# Shaping a nanobody against a bacterial DUF3303 protein

How can a binder grip a surface where charged side chains sit beside nonpolar ones and exposed backbone? Burying a nonpolar group is favorable, but a polar group stripped of water needs a new partner. A site on a bacterial DUF3303 domain-containing protein poses this problem, with a helix rich in glutamate and lysine next to loops carrying leucine, methionine and proline.

Target sequence: MGLVVAPVLKGMEEEWKNWILKMKGEKKKDWDELNKRYSLTRHDVWAVETPNGLMAVVLHEGPGAESFMHDVAVSDHPIDILMKENIEKCHGMDMNAPPSGPMPEKLI

Starting nanobody sequence: EVQLVESGGGLVQAGGSLGLSCSASGLIFSLVMMGWYRQAPGKQREFVARILRSGRAYYADTVKGRFTISRDNAKNTVYLQMNSLKPEDTAVYYCSSQDENYIEYWGQGTLVTVSS

The predicted pose of the binder on its target:
């Protein structure tokens, strides 16, 4: 299981939401195939409004969930490259760098 | 105290070029991403360009191919080279920084006016 909690950078809110809408619609097949390639049984994206701005919460489940963020970061697959670019642009996350802090801890 | 100070703004004719710089102090520059935003009169502030710690750059569609962001970590400075300027590029340009805890810092801005 993997949980990702990341702010959406100021000025990127609409672009981030449009990316998600694209994955629900015109790129739905690519989204489903990505989940199959990485053995993800669950890949949920939530948007949370907070006093400090828009927050993305993403849940990965399945055999590939723990390694997914690393694996997608080094992938040459066209949709994976687009996903990496969206993440870097909208969240400012450098997917090829070590994480800046500990992973969320599952308590129960 | 974190300070971001922009410079290089001014009046330039359409089709011309202008270089902006932003000096940062009070932060570990190599650990932050840097960016440029702009605000035209009566409009909301909009994203222009971002440069990650790795040096990868991203641009708004409206400036892609005309503007280039770069950084010099030895000088704690980020640059915005603006080419093929249009009157629509007239705005106050703000330097921004965001650290790995997502704390945002902003400069006071520098005015760019592009005359036709």
């Amino acid at each position: 299981m993997g949980l990702v909690v990341a702010p959406v950078l100021k000025g990127m809110e609409e672009e981030w939401k449009n990316w998600i809408l694209k994955m629900k619609g015109e790129k739905k097949k690519d989204w489903d195939e990505l989940n199959k390639r990485y053995s993800l049984t669950r890949h949920d994206v939530w948007a949370v409004e907070t006093p400090n701005g828009l927050m993305a919460v993403v849940l990965h489940e399945g055999p590939g969930a723990e390694s997914f963020m690393h694996d997608v970061a080094v992938s040459d697959h066209p949709i994976d490259i687009l996903m990496k670019e969206n993440i870097e642009k909208c969240h400012g996350m450098d997917m090829n760098a070590p994480p800046s802090g500990p992973m969320p801890e599952k308590l129960i | 105290e974190v300070q971001l100070v922009e410079s290089g703004g001014g009046l330039v004719q359409a089709g011309g070029s202008l270089g902006l710089s932003c000096s940062a102090s009070g932060l570990i520059f190599s650990l932050v991403m840097m960016g440029w935003y702009r605000q035209a009169p009566g409009k909301q502030r909009e994203f222009v360009a971002r440069i990650l710690r790795s040096g990868r750059a991203y641009y708004a569609d409206t400036v892609k191919g005309r503007f280039t962001i770069s950084r010099d970590n030895a000088k704690n400075t980020v640059y915005l080279q603006m080419n093929s300027l249009k009157p629509e590029d007239t705005a106050v340009y703000y330097c921004s920084s965001q650290d790995e805890n997502y704390i945002e810092y902003w400069g006071q801005g520098t005015l760019v006016t592009v005359s036709s």

Numbering is sequential along each chain, without an antibody numbering scheme. All structures and binding outcomes here come from computational prediction, not from measurement. Each variant edits the nanobody and is compared with the working design, the best so far.

## 1. R50W

Arg50, in CDR2, lies against target Leu9 and hydrogen bonds to the backbone of target Lys89. With tryptophan here, predicted affinity is essentially unchanged, and the edit is not kept. Trp50 retains the Leu9 contact without the hydrogen bond, suggesting that this bond is dispensable.

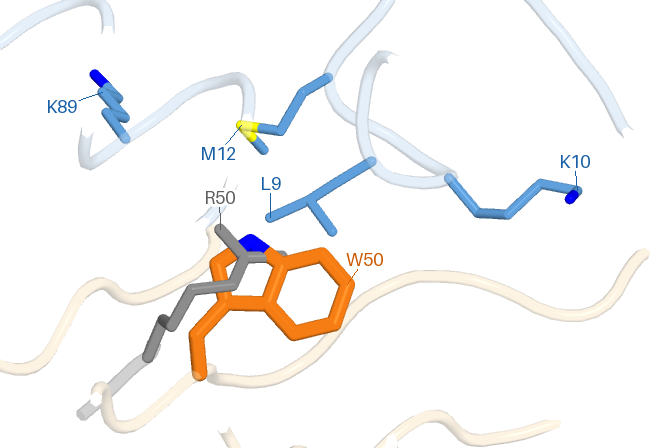
R50W near target Leu9, Lys10, Met12 and Lys89, with the old side chain gray, the new one orange and target residues blue. Only one of the repeated predictions is pictured each time, with dashes for its possible hydrogen bonds; a bond that most other predictions lack is treated as absent in the text.

## 2. R50K + S54D

Arg50 again starts between target Leu9 and Lys89, while Ser54, also in CDR2, only grazes target Asp94. Predicted affinity is far lower, and the pair is dropped. No reliable binding arrangement emerges. Asp54 might repel Asp94, but neither edit can be blamed separately.

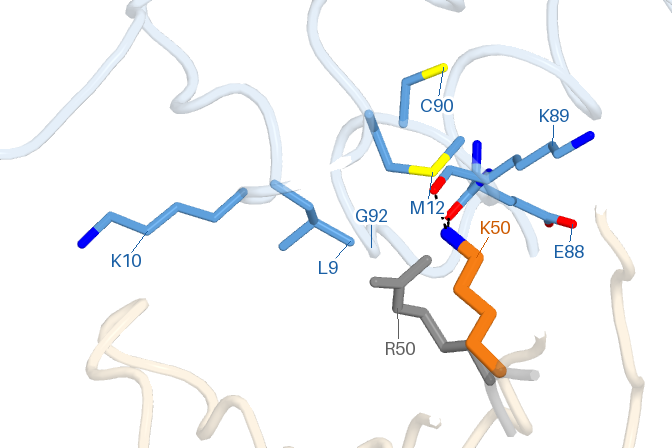
R50K beside target Leu9, Glu88, Lys89 and Gly92.

## 3. Y58K + Y102R

In CDR2, Tyr58 rests on the target helix at Glu85, Glu88 and Lys89, hydrogen bonding to Glu88. In CDR3, Tyr102 touches target Pro7. This variant has much lower predicted affinity and is discarded. Its placement is uncertain; replacing two rings with flexible cations may sacrifice too much packing.

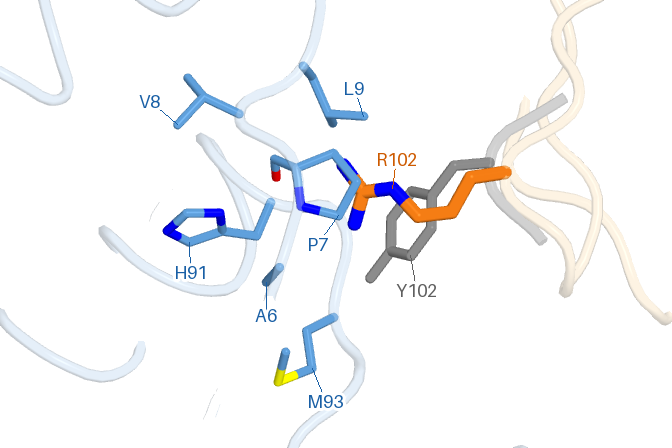
Y102R, overlaid on the earlier design's pose, near target Ala6, Pro7 and His91.

## 4. M33D + Y102I

Met33, in CDR1, contacts target Leu9 and Gly92, and Tyr102 meets target Pro7. Predicted affinity is far lower, so the starting design stays. The model finds no convincing complex. A carboxylate beside Leu9 could be costly to desolvate, though Ile102 may also contribute.

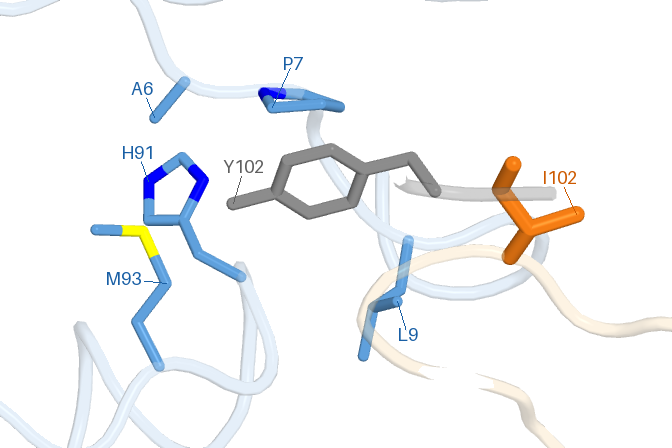
Y102I near target Ala6, Pro7, His91 and Met93.

## 5. R50L

Leucine replaces the arginine that touches target Leu9 and bonds to the target's Lys89 backbone. Predicted affinity is much higher, and this becomes the working design.

Leu50 and framework Phe47 now both press against Lys89. Binder Leu52 gains target Met93 and Asp94, although binder Met33 loses Leu9. Lysine has a long hydrocarbon stem, and a compact nonpolar neighbor probably settles against it better than arginine or bulky tryptophan does.

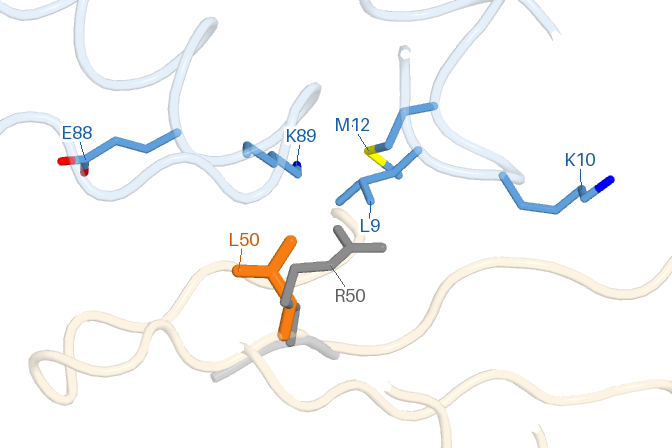
R50L among target Leu9, Met12, Glu88 and Lys89.

## 6. S54I

In the working design, Ser54 hydrogen bonds to target Asp94 through both backbone and side chain. Isoleucine gives far lower predicted affinity and is rejected. Ile54 merely touches Asp94, and binder Phe47 loses target Lys89. Nonpolar contact seems a poor substitute for hydrogen bonding at this loop.

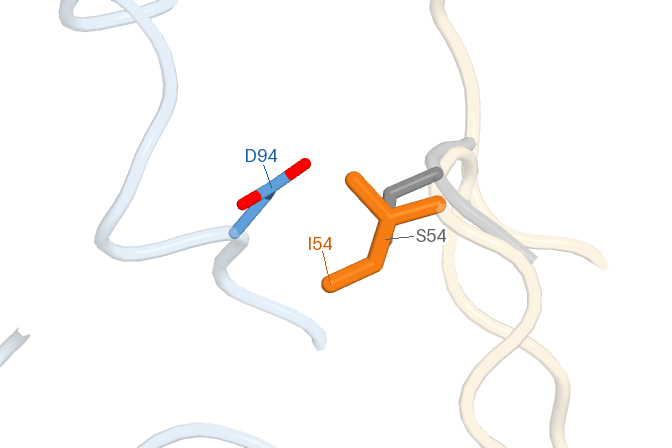
S54I beside target Asp94.

## 7. L52F + E104V

Leu52, in CDR2, nestles against target Glu88, Gly92, Met93 and Asp94. Glu104, in CDR3, brushes target Lys10. The result is much lower predicted affinity, and neither edit is kept.

Phe52 reaches the same residues, while Val104 has no lasting partner. Binder Arg56 gains a salt bridge to Asp94, but binder Leu50 loses target Lys89 and Ser54 loses its hydrogen bonds. The larger ring may displace its neighbors, although its effect is not isolated.

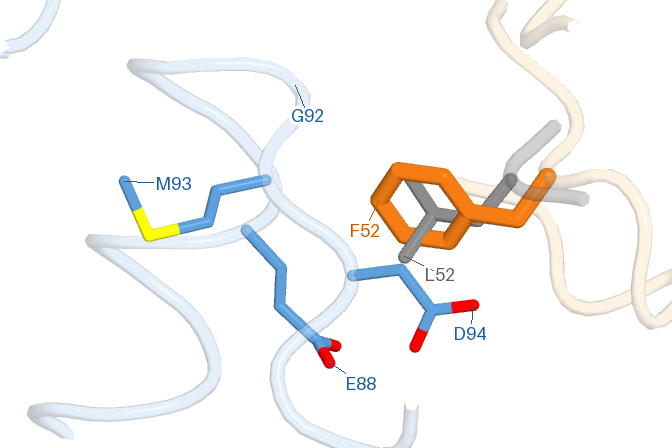
L52F against target Glu88, Gly92, Met93 and Asp94.

## 8. L52W + E104M

The same positions change: Leu52, against target Glu88 and Gly92 through Asp94, and Glu104, just within reach of target Lys10. Predicted affinity is again far lower, leaving the working design in place. No dependable pose is found. Crowding at 52 would fit both variants, but both also remove the charge at 104.

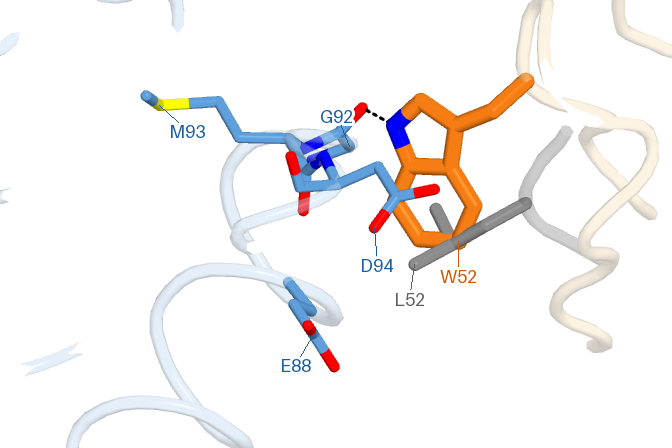
L52W near target Glu88, Gly92, Met93 and Asp94.

## 9. L50Q

Leu50, resting on target Lys89, becomes a polar residue of similar size. For this variant, predicted affinity is much lower, so leucine stays.

Gln50 touches Lys89 and hydrogen bonds to its backbone, as arginine did. Meanwhile binder Leu52 loses target Met93, and binder Tyr58 loses target Glu85. The bond apparently fails to repay burial of an amide and looser packing nearby.

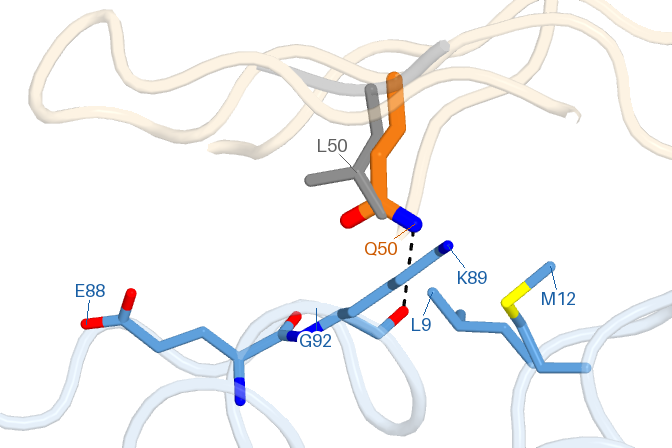
L50Q near target Leu9, Glu88, Lys89 and Gly92.

## 10. Y58F

This edit removes the hydroxyl from Tyr58, which spans target Glu85, Glu88 and Lys89 and hydrogen bonds to Glu88. Predicted affinity is lower, and tyrosine is retained. Phe58 still covers Glu88 and Lys89 but loses the bond and the Glu85 contact. The hydroxyl likely helps anchor the ring on the helix.

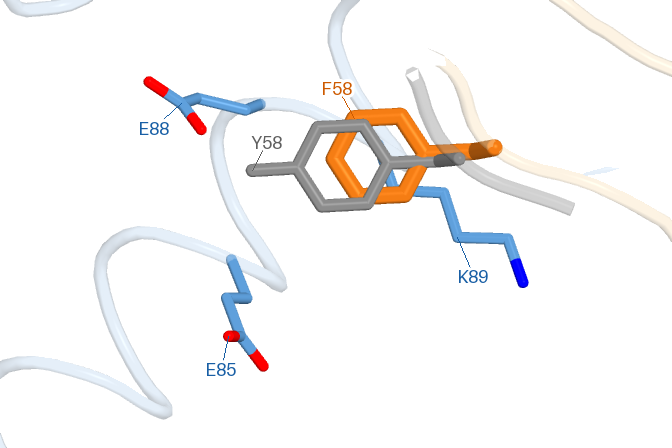
Y58F against target Glu85, Glu88 and Lys89.

## 11. Q98R + Y102W

Both positions lie in CDR3, where Gln98 skims target Leu9 and His91, and Tyr102 sits on target Pro7. Together the edits give higher predicted affinity, and both join the working design.

Arg98 lies along Leu9 and hydrogen bonds to the backbones of Pro7 and His91. Trp102 spreads over target Val5, Pro7, Met55 and Pro102. Arginine suits exposed carbonyls and tryptophan suits nonpolar surface, so either could explain the gain.

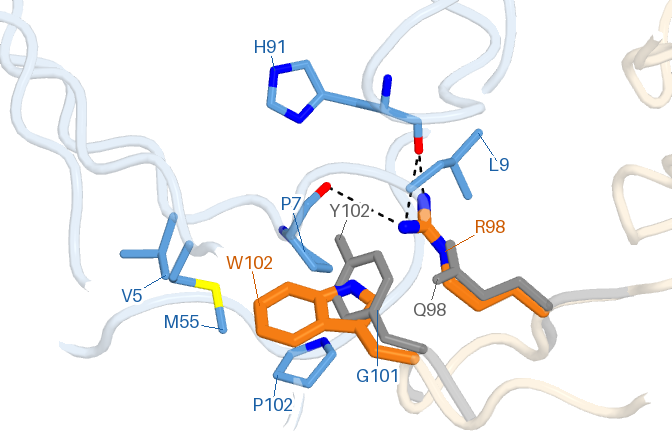
Q98R + Y102W with target Val5, Pro7, Leu9, Met55, His91 and Pro102.

## 12. Y58L + N101D

Tyr58 holds target Glu85, Glu88 and Lys89, whereas Asn101, in CDR3, scarcely reaches target Pro102. Far lower predicted affinity rules this pair out. Leu58 keeps contact with Glu88 and Lys89 but loses Glu85 and the hydrogen bond, and Asp101 finds no stable partner. Weaker helix contact is a plausible cause, though the added charge may matter too.

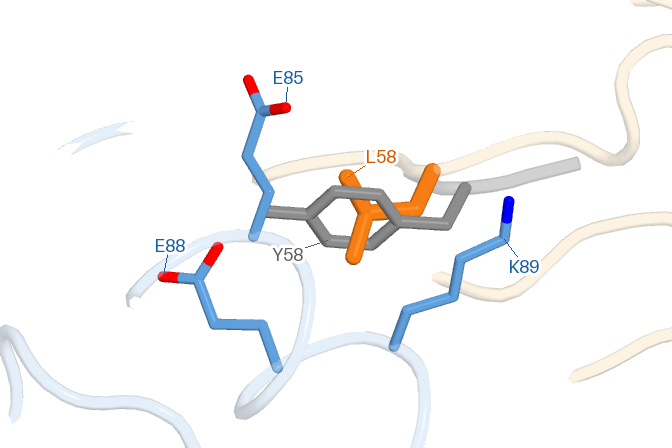
Y58L beside target Glu85, Glu88 and Lys89.

## 13. S54R + E104D

Ser54 hydrogen bonds to target Asp94, and Glu104 has only marginal contact with target Lys10. Predicted affinity is higher, and the working design takes both edits.

Arg54 preserves its backbone bond to Asp94, extends along target Asn96 and Ala97, and bonds to the Asn96 backbone. Binder Arg56 trades its salt bridge with Asp94 for one with target Glu85. Asp104 only grazes target Leu9. Wider coverage of the loop may explain the gain, but the edits are not tested apart.

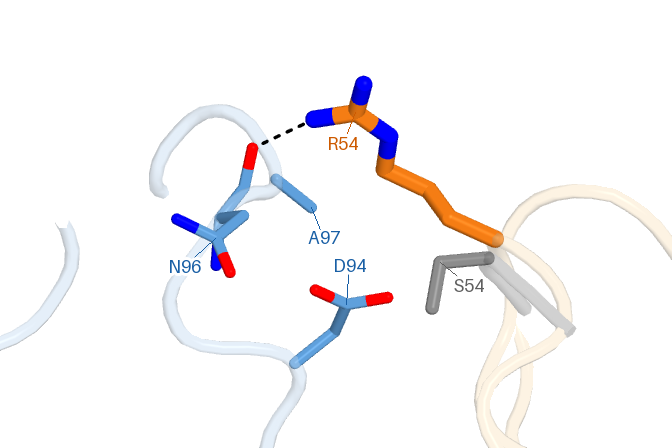
S54R along target Asp94, Asn96 and Ala97.

## 14. Y58G

Glycine removes the whole side chain that covers target Glu85, Glu88 and Lys89. Predicted affinity is far lower, and Tyr58 remains. Gly58 makes no persistent contact, and binder Phe47 loses Lys89. The loss exceeds that with phenylalanine, suggesting that the ring matters as well as the hydroxyl.

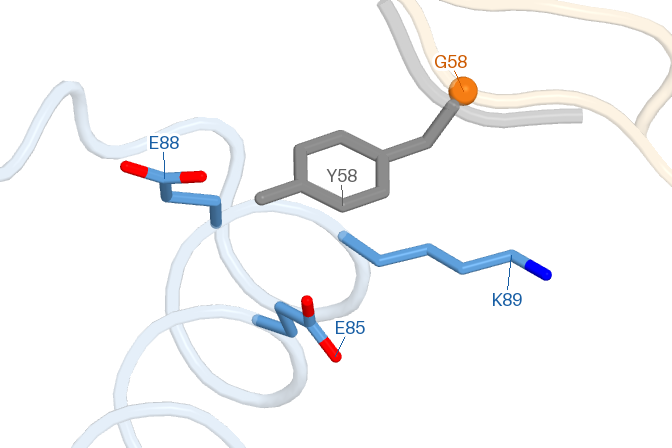
Y58G near target Glu85, Glu88 and Lys89.

## 15. L52I + D104N

Leu52 contacts target Glu88, Gly92, Met93 and Asp94, while Asp104 sits at the fringe of target Leu9. The variant shows lower predicted affinity and is set aside.

Ile52 loses Met93, and Asn104 has no consistent contact. Binder Arg54 forms salt bridges with Glu88 and Asp94, but approaches the like charge of target Lys84 and gives up its Asn96 backbone bond and Ala97 contact. Altered branching at 52 may disturb the fit, though the charge lost at 104 could contribute.

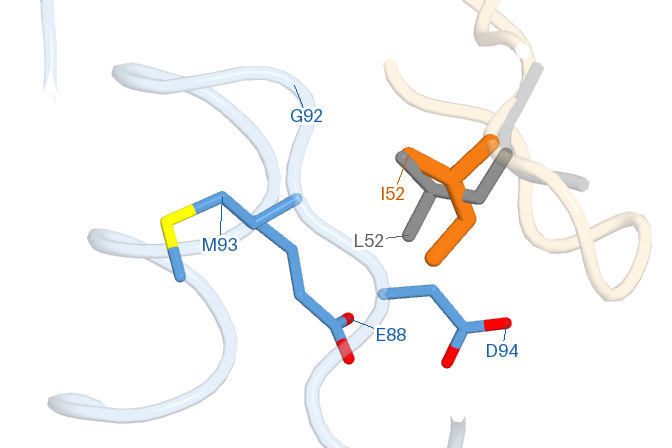
L52I against target Glu88, Gly92, Met93 and Asp94.

## 16. W102Y

Trp102, which by now touches target Ala6, Pro7 and Met93, reverts to tyrosine. Predicted affinity is about the same, and the working design keeps tryptophan. Tyr102 holds Ala6 and Pro7 without Met93. Either ring seems adequate, which hints that Arg98 supplied much of the gain in variant 11.

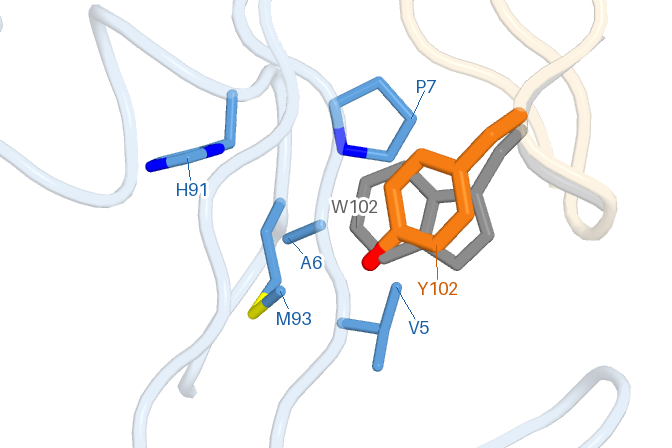
W102Y near target Ala6, Pro7 and Met93.

## What this target wants

The best design is variant 13, carrying R50L + S54R + Q98R + Y102W + E104D. Its interface is modelled with confidence, and its predicted affinity is far higher than the starting nanobody's.

Final sequence: EVQLVESGGGLVQAGGSLGLSCSASGLIFSLVMMGWYRQAPGKQREFVALILRRGRAYYADTVKGRFTISRDNAKNTVYLQMNSLKPEDTAVYYCSSRDENWIDYWGQGTLVTVSS

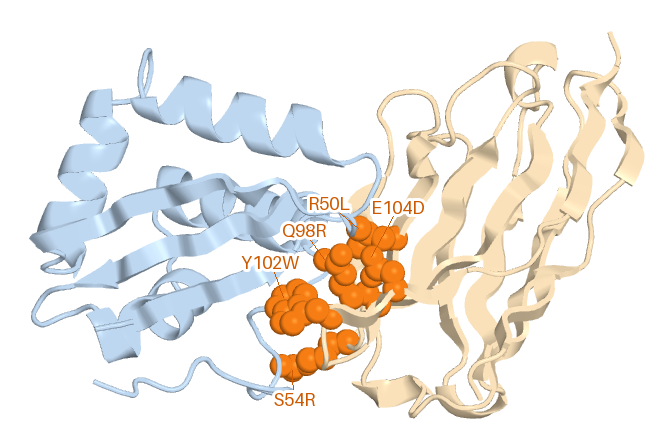
The final complex, with the target pale blue, the binder pale orange and side chains that differ from the start as orange spheres.

The predictions favor close CDR2 packing on the target helix and the loop after it. The clearest preferences are compact, nonpolar leucine at binder position 50, against target Lys89, and tyrosine at 58, offering a ring to the helix and a hydroxyl to target Glu88. Leucine also fares best at 52, though its alternatives all come with a second edit.

Elsewhere, the predictions favor hydrogen bonding to the target's Asp94 loop from position 54 and to its Pro7 and His91 backbones from 98. Arginine serves at both, on evidence from paired edits. Position 102 accepts tyrosine or tryptophan over target Pro7. Binder Met33, Tyr37 and Phe47 cover target Leu9, Lys10 and Met12, but their individual contributions are untested.

The predictions disfavor polar or bulky residues at 50, isoleucine at 54, loss of the ring or hydroxyl at 58 and, less certainly, large rings at 52. On this surface, an added hydrogen bond or salt bridge does not appear to make up for poorer packing.